# Side-chain changes in a minibinder against the DMSO reductase iron-sulfur subunit

The target was the iron-sulfur subunit of bacterial DMSO reductase.

Target sequence: MTTQYGFYIDSARCTGCKTCELACKDYKNLSPAVNFRRIYEYAGGDWQEDNGVWHQNVFSYYLSISCNHCEDPACVKVCPSGAMHKREDGFVVVDESVCIGCRYCHMACPYGAPQFDSEKGHMTKCDGCYERVAVGKKPICAESCPLRALDFGPIDELREKHGNLAEIAPLPEAHYTKPNLVIKPNANSRPVNDTTGHLANPREV

Starting binder sequence: MYEEIKEFLRRRGYKPIVIVNINGDYLIVIFLDKRGELKAGLVEKDDDDDLSVLKIIIDGELYVIKIV

In silico complex, binder last:
Amino acid sequence: MTTQYGFYIDSARCTGCKTCELACKDYKNLSPAVNFRRIYEYAGGDWQEDNGVWHQNVFSYYLSISCNHCEDPACVKVCPSGAMHKREDGFVVVDESVCIGCRYCHMACPYGAPQFDSEKGHMTKCDGCYERVAVGKKPICAESCPLRALDFGPIDELREKHGNLAEIAPLPEAHYTKPNLVIKPNANSRPVNDTTGHLANPREV
Amino acid sequence: MYEEIKEFLRRRGYKPIVIVNINGDYLIVIFLDKRGELKAGLVEKDDDDDLSVLKIIIDGELYVIKIV
Repeated sequence: MTTQYGFYIDSARCTGCKTCELACKDYKNLSPAVNFRRIYEYAGGDWQEDNGVWHQNVFSYYLSISCNHCEDPACVKVCPSGAMHKREDGFVVVDESVCIGCRYCHMACPYGAPQFDSEKGHMTKCDGCYERVAVGKKPICAESCPLRALDFGPIDELREKHGNLAEIAPLPEAHYTKPNLVIKPNANSRPVNDTTGHLANPREV
Repeated sequence: MYEEIKEFLRRRGYKPIVIVNINGDYLIVIFLDKRGELKAGLVEKDDDDDLSVLKIIIDGELYVIKIV
């Protein structure tokens, strides 16, 4: 039986500091425009006045999201060359030497995880740091988080410990690709398809 | 239902490229819009009692296609 790994994200602890994003970028030597792990900022609320007294219900929270190495990966199913595939160890990876650069995988992924590297002319993507995992280390992103808001492990163990929640706004519905992801909600968490807030940083994710 | 998806897109001047089933009731369509930009549509089949419909989401906008 092959262990499936996944990520745990504590949205109550995450501050959006981007340490995980930068650690991944440095470790994988990514081109300037390419980011694997990205920080989503979800925000909402406003200021209201009632008879000269101001109130506010402003909120924001962050989600650190990379490839979720899904059980039903859309990126694999749309790949015309077979470059995108799920390994026996459960990580979804791209064979950059086979990739034709069509970007279908990026468009099909509800998380937009595959990235086009214009300098190299092919797609690239988080590979779960499978070489680190093979020697008992965590992916560099999880290791780098100063608040321990990002963790990694066998998905069954993460779910046993933290529950089965895999979606909050602004993420897509988890049933589409069945991501290997566990989320701890926060006091301001909104359900998927929420209309009371918005993705505050669409250009960064 | 694949033909209905293609017809919906073509009627809007879009060019469908790939339609794949991800799991049972969920499909992805990849297409080119009128400007030649690569886009994706999320498609769900909704079989109700007297009516079969497809729900297609493109750029956050929901469209409903009646199928029989």

All structures and binding outcomes here were predicted by computer, and none was measured.

## The central strands and target Tyr104 and Tyr176

The first mutant changed binder Tyr26 to Phe, Ala40 to Gly and Glu44 to Lys. Tyr26 had rested against target Tyr176 and Ala40 against target Met107, while Glu44 hydrogen-bonded to Tyr176 near the target's Glu173. Computed binding went down, so the starting design remained the baseline. The complex could not be modelled reliably; a lost hydrogen bond or a strand loosened by glycine might have contributed.

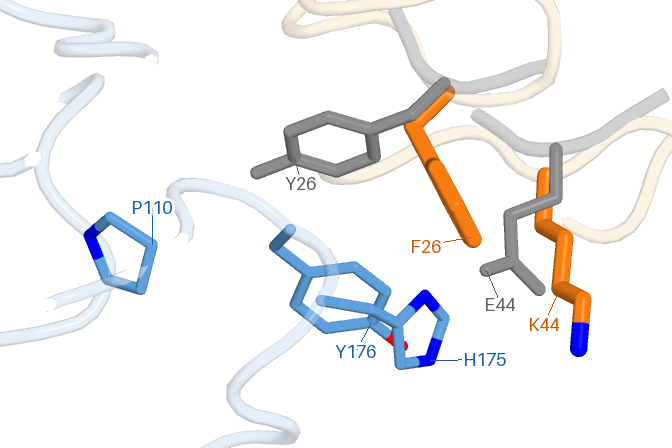
Binder Tyr26 to Phe and Glu44 to Lys, with old side chains gray, new ones orange, and target Pro110, His175 and Tyr176 blue. Throughout, dashed lines are the polar contacts of just the one model drawn; the text goes by what most predictions agree on, which may be fewer bonds.

Next, binder Ile17, which lay against target Tyr104, became Glu, and Ile28, against target Ala108, became Val. Computed binding went up, and both changes were kept. Glu17 hydrogen-bonded to Tyr104, and Val28 still reached Ala108. A carboxylate suits a tyrosine hydroxyl, though either change could have supplied the gain.

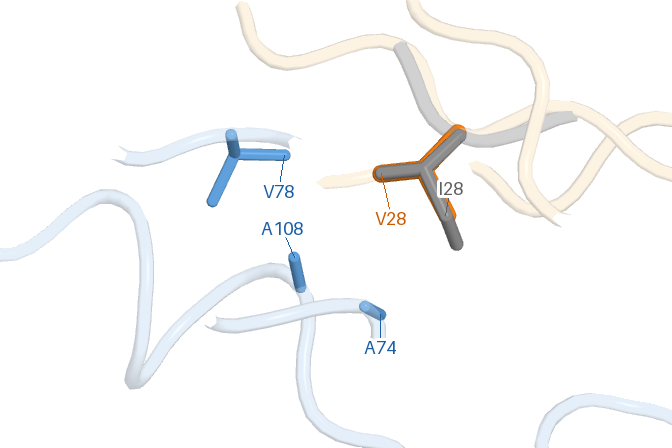
Binder Ile28 to Val, with target Ala74, Val78 and Ala108.

On the binder's first strand, Val18 to Met was paired with Ile22 to Thr. Val18 had touched target Tyr104; Ile22 had touched target Ala74 and made a backbone hydrogen bond to target Lys77. Computed binding fell steeply. No dependable pose emerged, leaving extra length at 18 and polarity at 22 as possible causes.

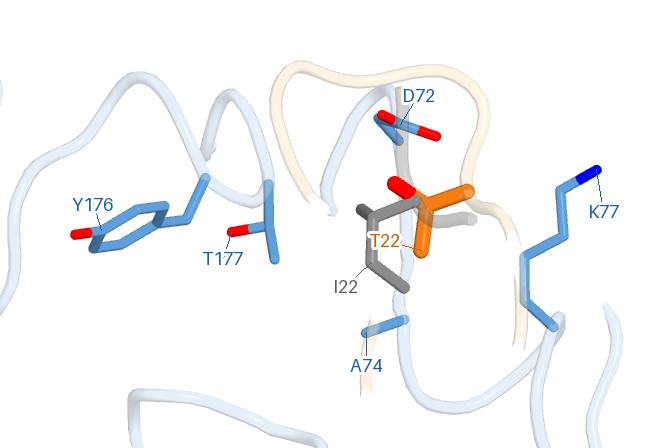
Binder Ile22 to Thr, near target Asp72, Ala74 and Lys77.

Binder Val28, beside target Ala108, was then returned to Ile, and Leu38, against target Arg103, Tyr104 and Met107, became Phe. A large drop in computed binding followed. Ile28 still met Ala108, but Phe38 lost Arg103. The rigid ring may have fitted poorly, although the reversal at 28 could also have mattered.

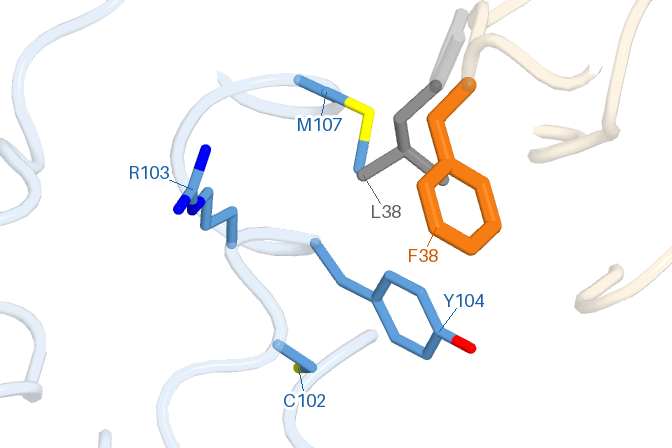
Binder Leu38 to Phe, beside target Arg103, Tyr104 and Met107.

## The patch around target Val78

Another mutant combined binder Ile22 to Leu with Ile30 to Lys. Ile22 had contacted target Ala74 and Lys77, and Ile30 target Val78 and Tyr104. Computed binding went down sharply. The binder could not be placed with confidence, but burying a charge against that nonpolar patch would plausibly have been costly.

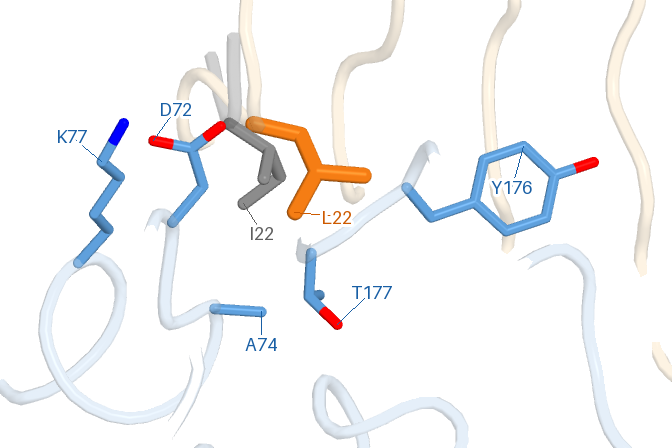
Binder Ile22 to Leu, overlaid on the baseline pose near target Asp72, Ala74 and Lys77.

Binder Asn21, which only grazed target Lys77, became Pro, while Ile30, on target Val78 and Tyr104, became Tyr. This sent computed binding far down. Tyr30 kept both partners, reached target Met107 and hydrogen-bonded to the Tyr104 backbone, but binder Glu17 lost its bond to Tyr104, and binder Tyr26 traded target His175 for the backbone of Ala108. The ring may have displaced its neighbours, or proline may have distorted the strand.

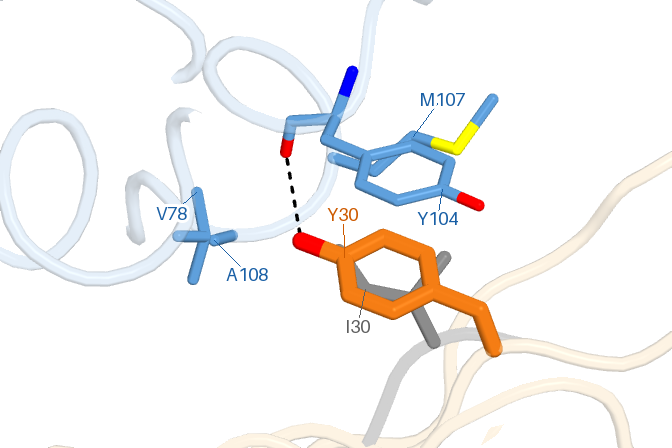
Binder Ile30 to Tyr, among target Val78, Tyr104, Met107 and Ala108.

## The binder's first three strands

Binder Leu42, which leaned on target Tyr176, was changed to Phe, and Val64, with no lasting target contact, to Ile. Computed binding rose, and this became the baseline. Phe42 lay against target Ala108, binder Ile22 regained target Asp72, and binder Tyr26 lost target His175. The ring probably filled the interface better, though an indirect effect of Ile64 remained possible.

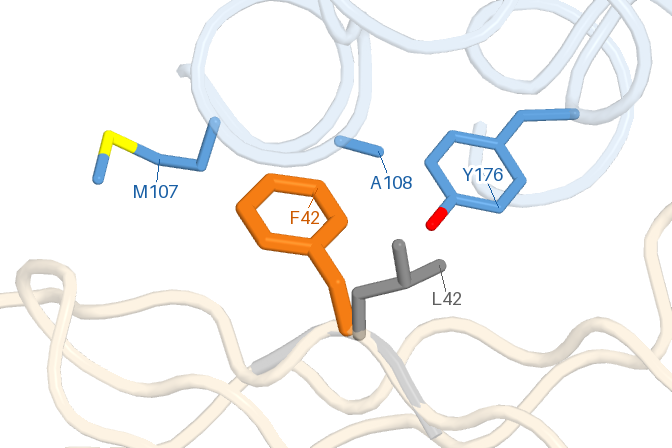
Binder Leu42 to Phe, with target Met107, Ala108 and Tyr176.

Then came binder Val20 to Tyr and Glu44 to Val. Val20 had nestled against target Lys77 and Val78, and Glu44 had hydrogen-bonded to target Tyr176 near Glu173. Computed binding dropped heavily, with no trustworthy pose to inspect. Crowding at 20 or the missing carboxylate at 44 may have outweighed any relief of charge repulsion.

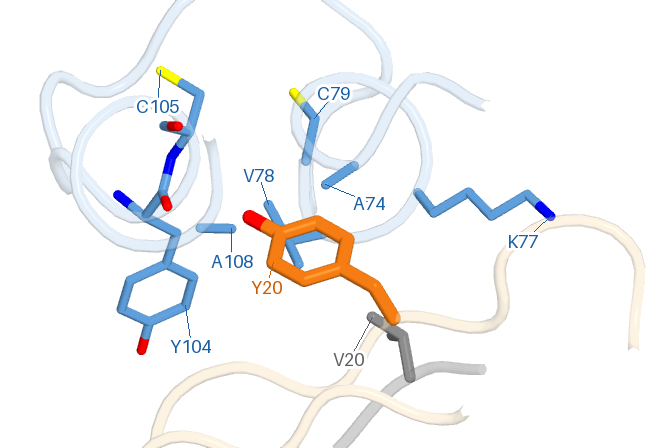
Binder Val20 to Tyr, overlaid on the baseline pose near target Lys77, Val78 and Tyr104.

The next mutant changed binder Ile22 to Leu and Ile30 to Val. Ile22 had touched target Asp72, Ala74 and Lys77, and Ile30 target Tyr104, Met107 and Ala108. Computed binding went up, and both were carried forward. Leu22 gave up Lys77, and Val30 sat on target Val78 and Tyr104. Binder Val18, Tyr26 and Phe42 gained target Val78, His175 and Pro110, respectively, as though the sheet had settled closer. In hindsight, Lys30 seemed the likelier culprit in the earlier Leu22 mutant.

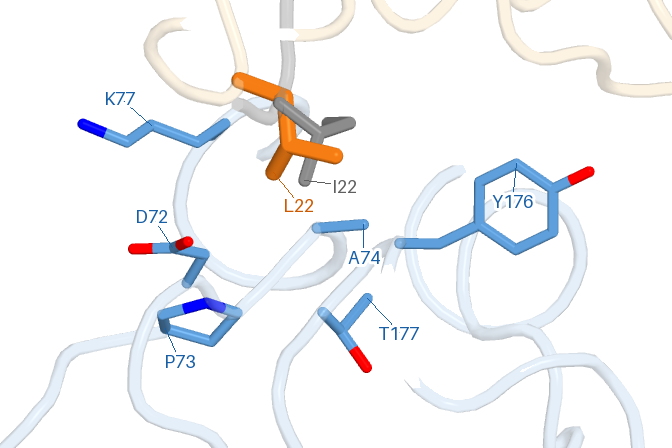
Binder Ile22 to Leu, with target Asp72, Pro73, Ala74 and Lys77.

Binder Lys39, just brushing target Met107, became Arg, and Phe42, now against target Pro110 and Tyr176, became Lys. Computed binding declined. Arg39 stayed peripheral, and Lys42 found no steady partner. Binder Leu22 picked up Pro110 and Asn23 shifted toward Tyr176, apparently without making up for the missing ring.

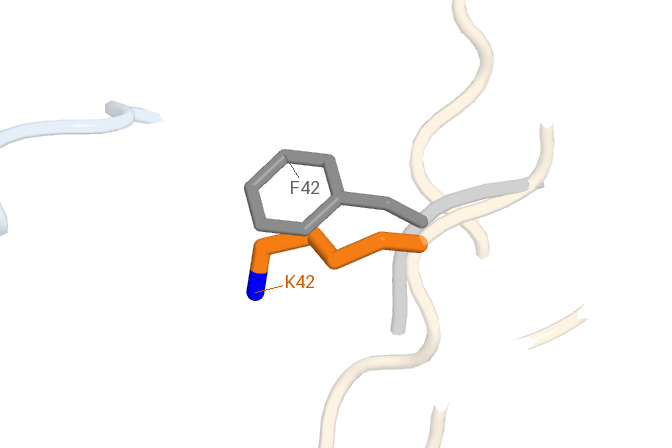
Binder Phe42 to Lys, with the earlier binder overlaid on the mutant's pose.

Nearby, binder Glu37 to Arg accompanied Leu38 to Met. Glu37 had no persistent target contact, whereas Leu38 met target Arg103, Tyr104 and Met107. Computed binding was essentially unchanged, and the baseline stood. Arg37 stayed clear of the target, and Met38 kept Tyr104 and Met107, suggesting that a flexible nonpolar chain could stand in for leucine.

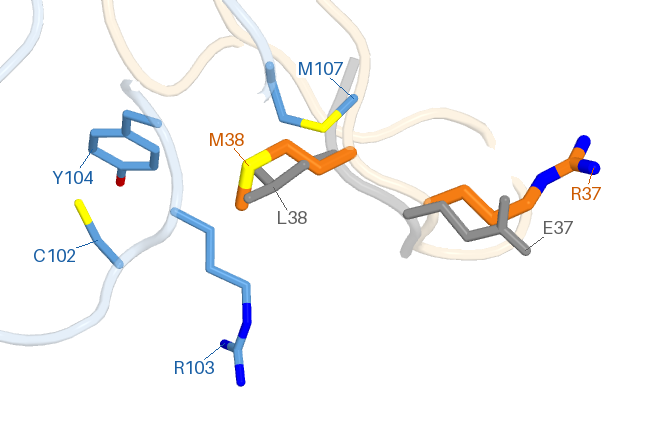
Binder Leu38 to Met and Glu37 to Arg, with target Arg103, Tyr104 and Met107.

Binder Leu22, on target Asp72 and Ala74, went back to Ile, while Ala40, on target Met107, became Val. The pair lowered computed binding. Ile22 recovered its backbone bond to target Lys77 and Val40 still touched Met107, but binder Phe42 lost target Pro110 and Tyr176. The bulkier valine may have propped the strand away, though its effect was not isolated.

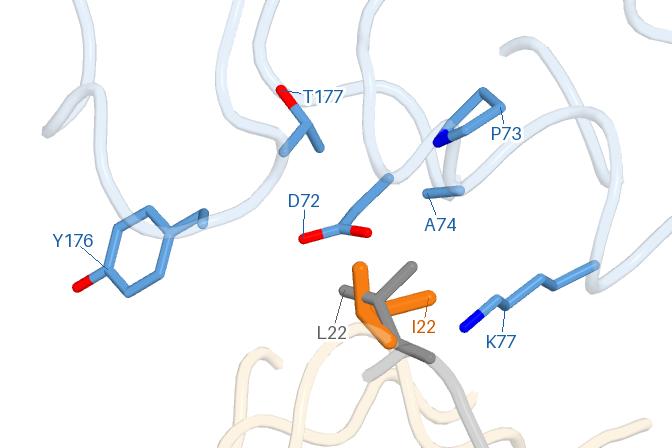
Binder Leu22 to Ile, near target Asp72, Ala74 and Lys77.

Binder Lys39 to Arg was next paired with Phe42 to His, altering a glancing contact with target Met107 and the ring against target Pro110 and Tyr176. Computed binding went down a long way. Arg39 still only brushed Met107, His42 merely skimmed target Ala108, and binder Asn23 lost its hydrogen bond to target Asp72. Position 42 seemed to need a hydrophobic side chain, although both polar replacements had come with Arg39.

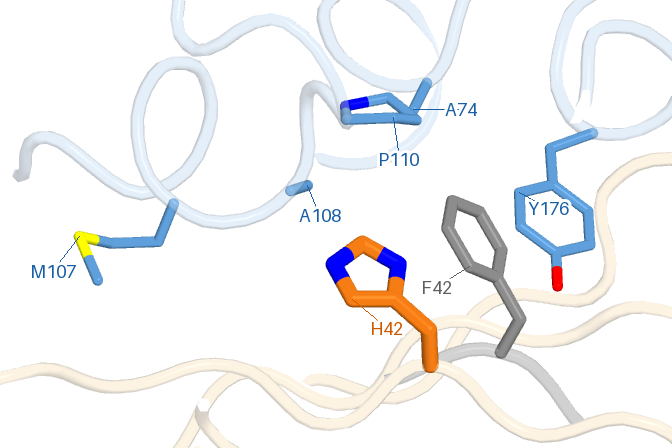
Binder Phe42 to His, among target Ala74, Ala108, Pro110 and Tyr176.

## The periphery and the surface around target Tyr104

Binder Glu3 in the helix, Lys15 on the first strand and Gly41 on the third were each changed to Arg. None had been in steady contact with the target. Computed binding increased, and all three entered the baseline. The arginines made no steady contacts either, but binder Phe42 added target Ala74 and Thr177. Replacing the adjacent glycine may have firmed up the strand; the contacts did not reveal which change mattered.

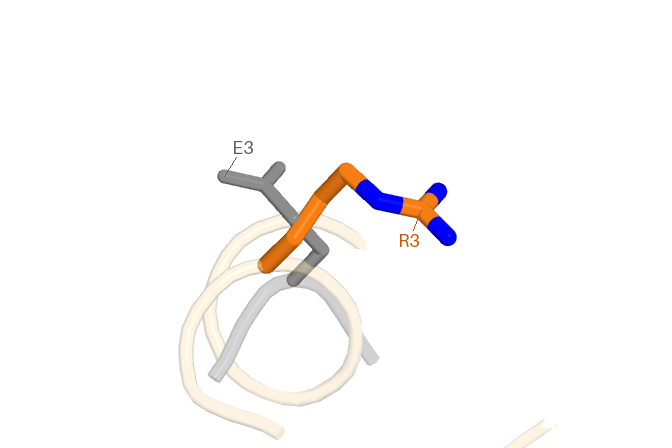
Binder Glu3 to Arg, with no target residue near enough to be shown.

Binder Val18, against target Val78 and Tyr104, became Glu, and Leu38, against target Arg103, Tyr104 and Met107, became Met. Computed binding fell far below the baseline. Glu18 hydrogen-bonded to Tyr104, but both it and binder Val30 lost Val78, and Met38 kept only Met107. Since Met38 had been tolerated earlier, the charge at 18 was the likelier cause.

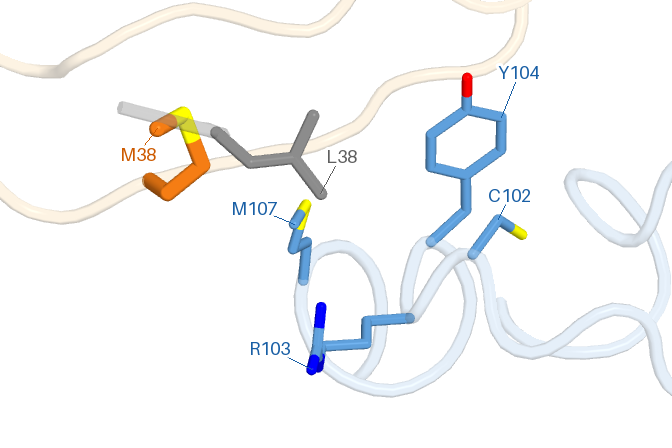
Binder Leu38 to Met, beside target Cys102, Arg103, Tyr104 and Met107.

## The whole interface

The best design was the mutant with the three added arginines, whose computed binding was far above that of the start. It carried Arg3, Arg15, Glu17, Leu22, Val28, Val30, Arg41, Phe42 and Ile64.

Final binder sequence: MYREIKEFLRRRGYRPEVIVNLNGDYLVVVFLDKRGELKARFVEKDDDDDLSVLKIIIDGELYIIKIV

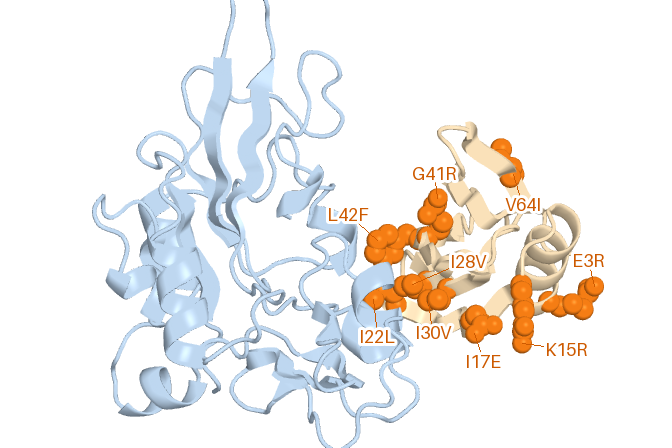
The final complex, with the target pale blue, the binder pale orange, and side chains that differ from the start as orange spheres.

The predictions favored a sheet presenting compact nonpolar side chains to target Val78 and Tyr104, with valines at binder positions 18, 20, 28 and 30. Around these, they favored binder Leu22 against target Asp72 and Ala74, Leu38 (or possibly Met) against target Tyr104 and Met107, a small Ala40 over target Met107 and Ala108, and a hydrophobic Phe42 among target Ala74, Pro110, Tyr176 and Thr177.

Polar groups completed the modelled interface, with hydrogen bonds from binder Glu17 to target Tyr104, Asn23 to target Asp72 and the Tyr176 backbone, and Tyr26 to target His175. Both mutants that replaced binder Glu44 had lower computed binding, a tentative reason to keep it.

The predictions disfavored binders with charge at 18 or 30, aromatic bulk at 20, 30 or 38, proline at 21, polar residues at 22 or 42, or glycine or valine at 40. Because the changes came in groups, each single-position preference remained an inference.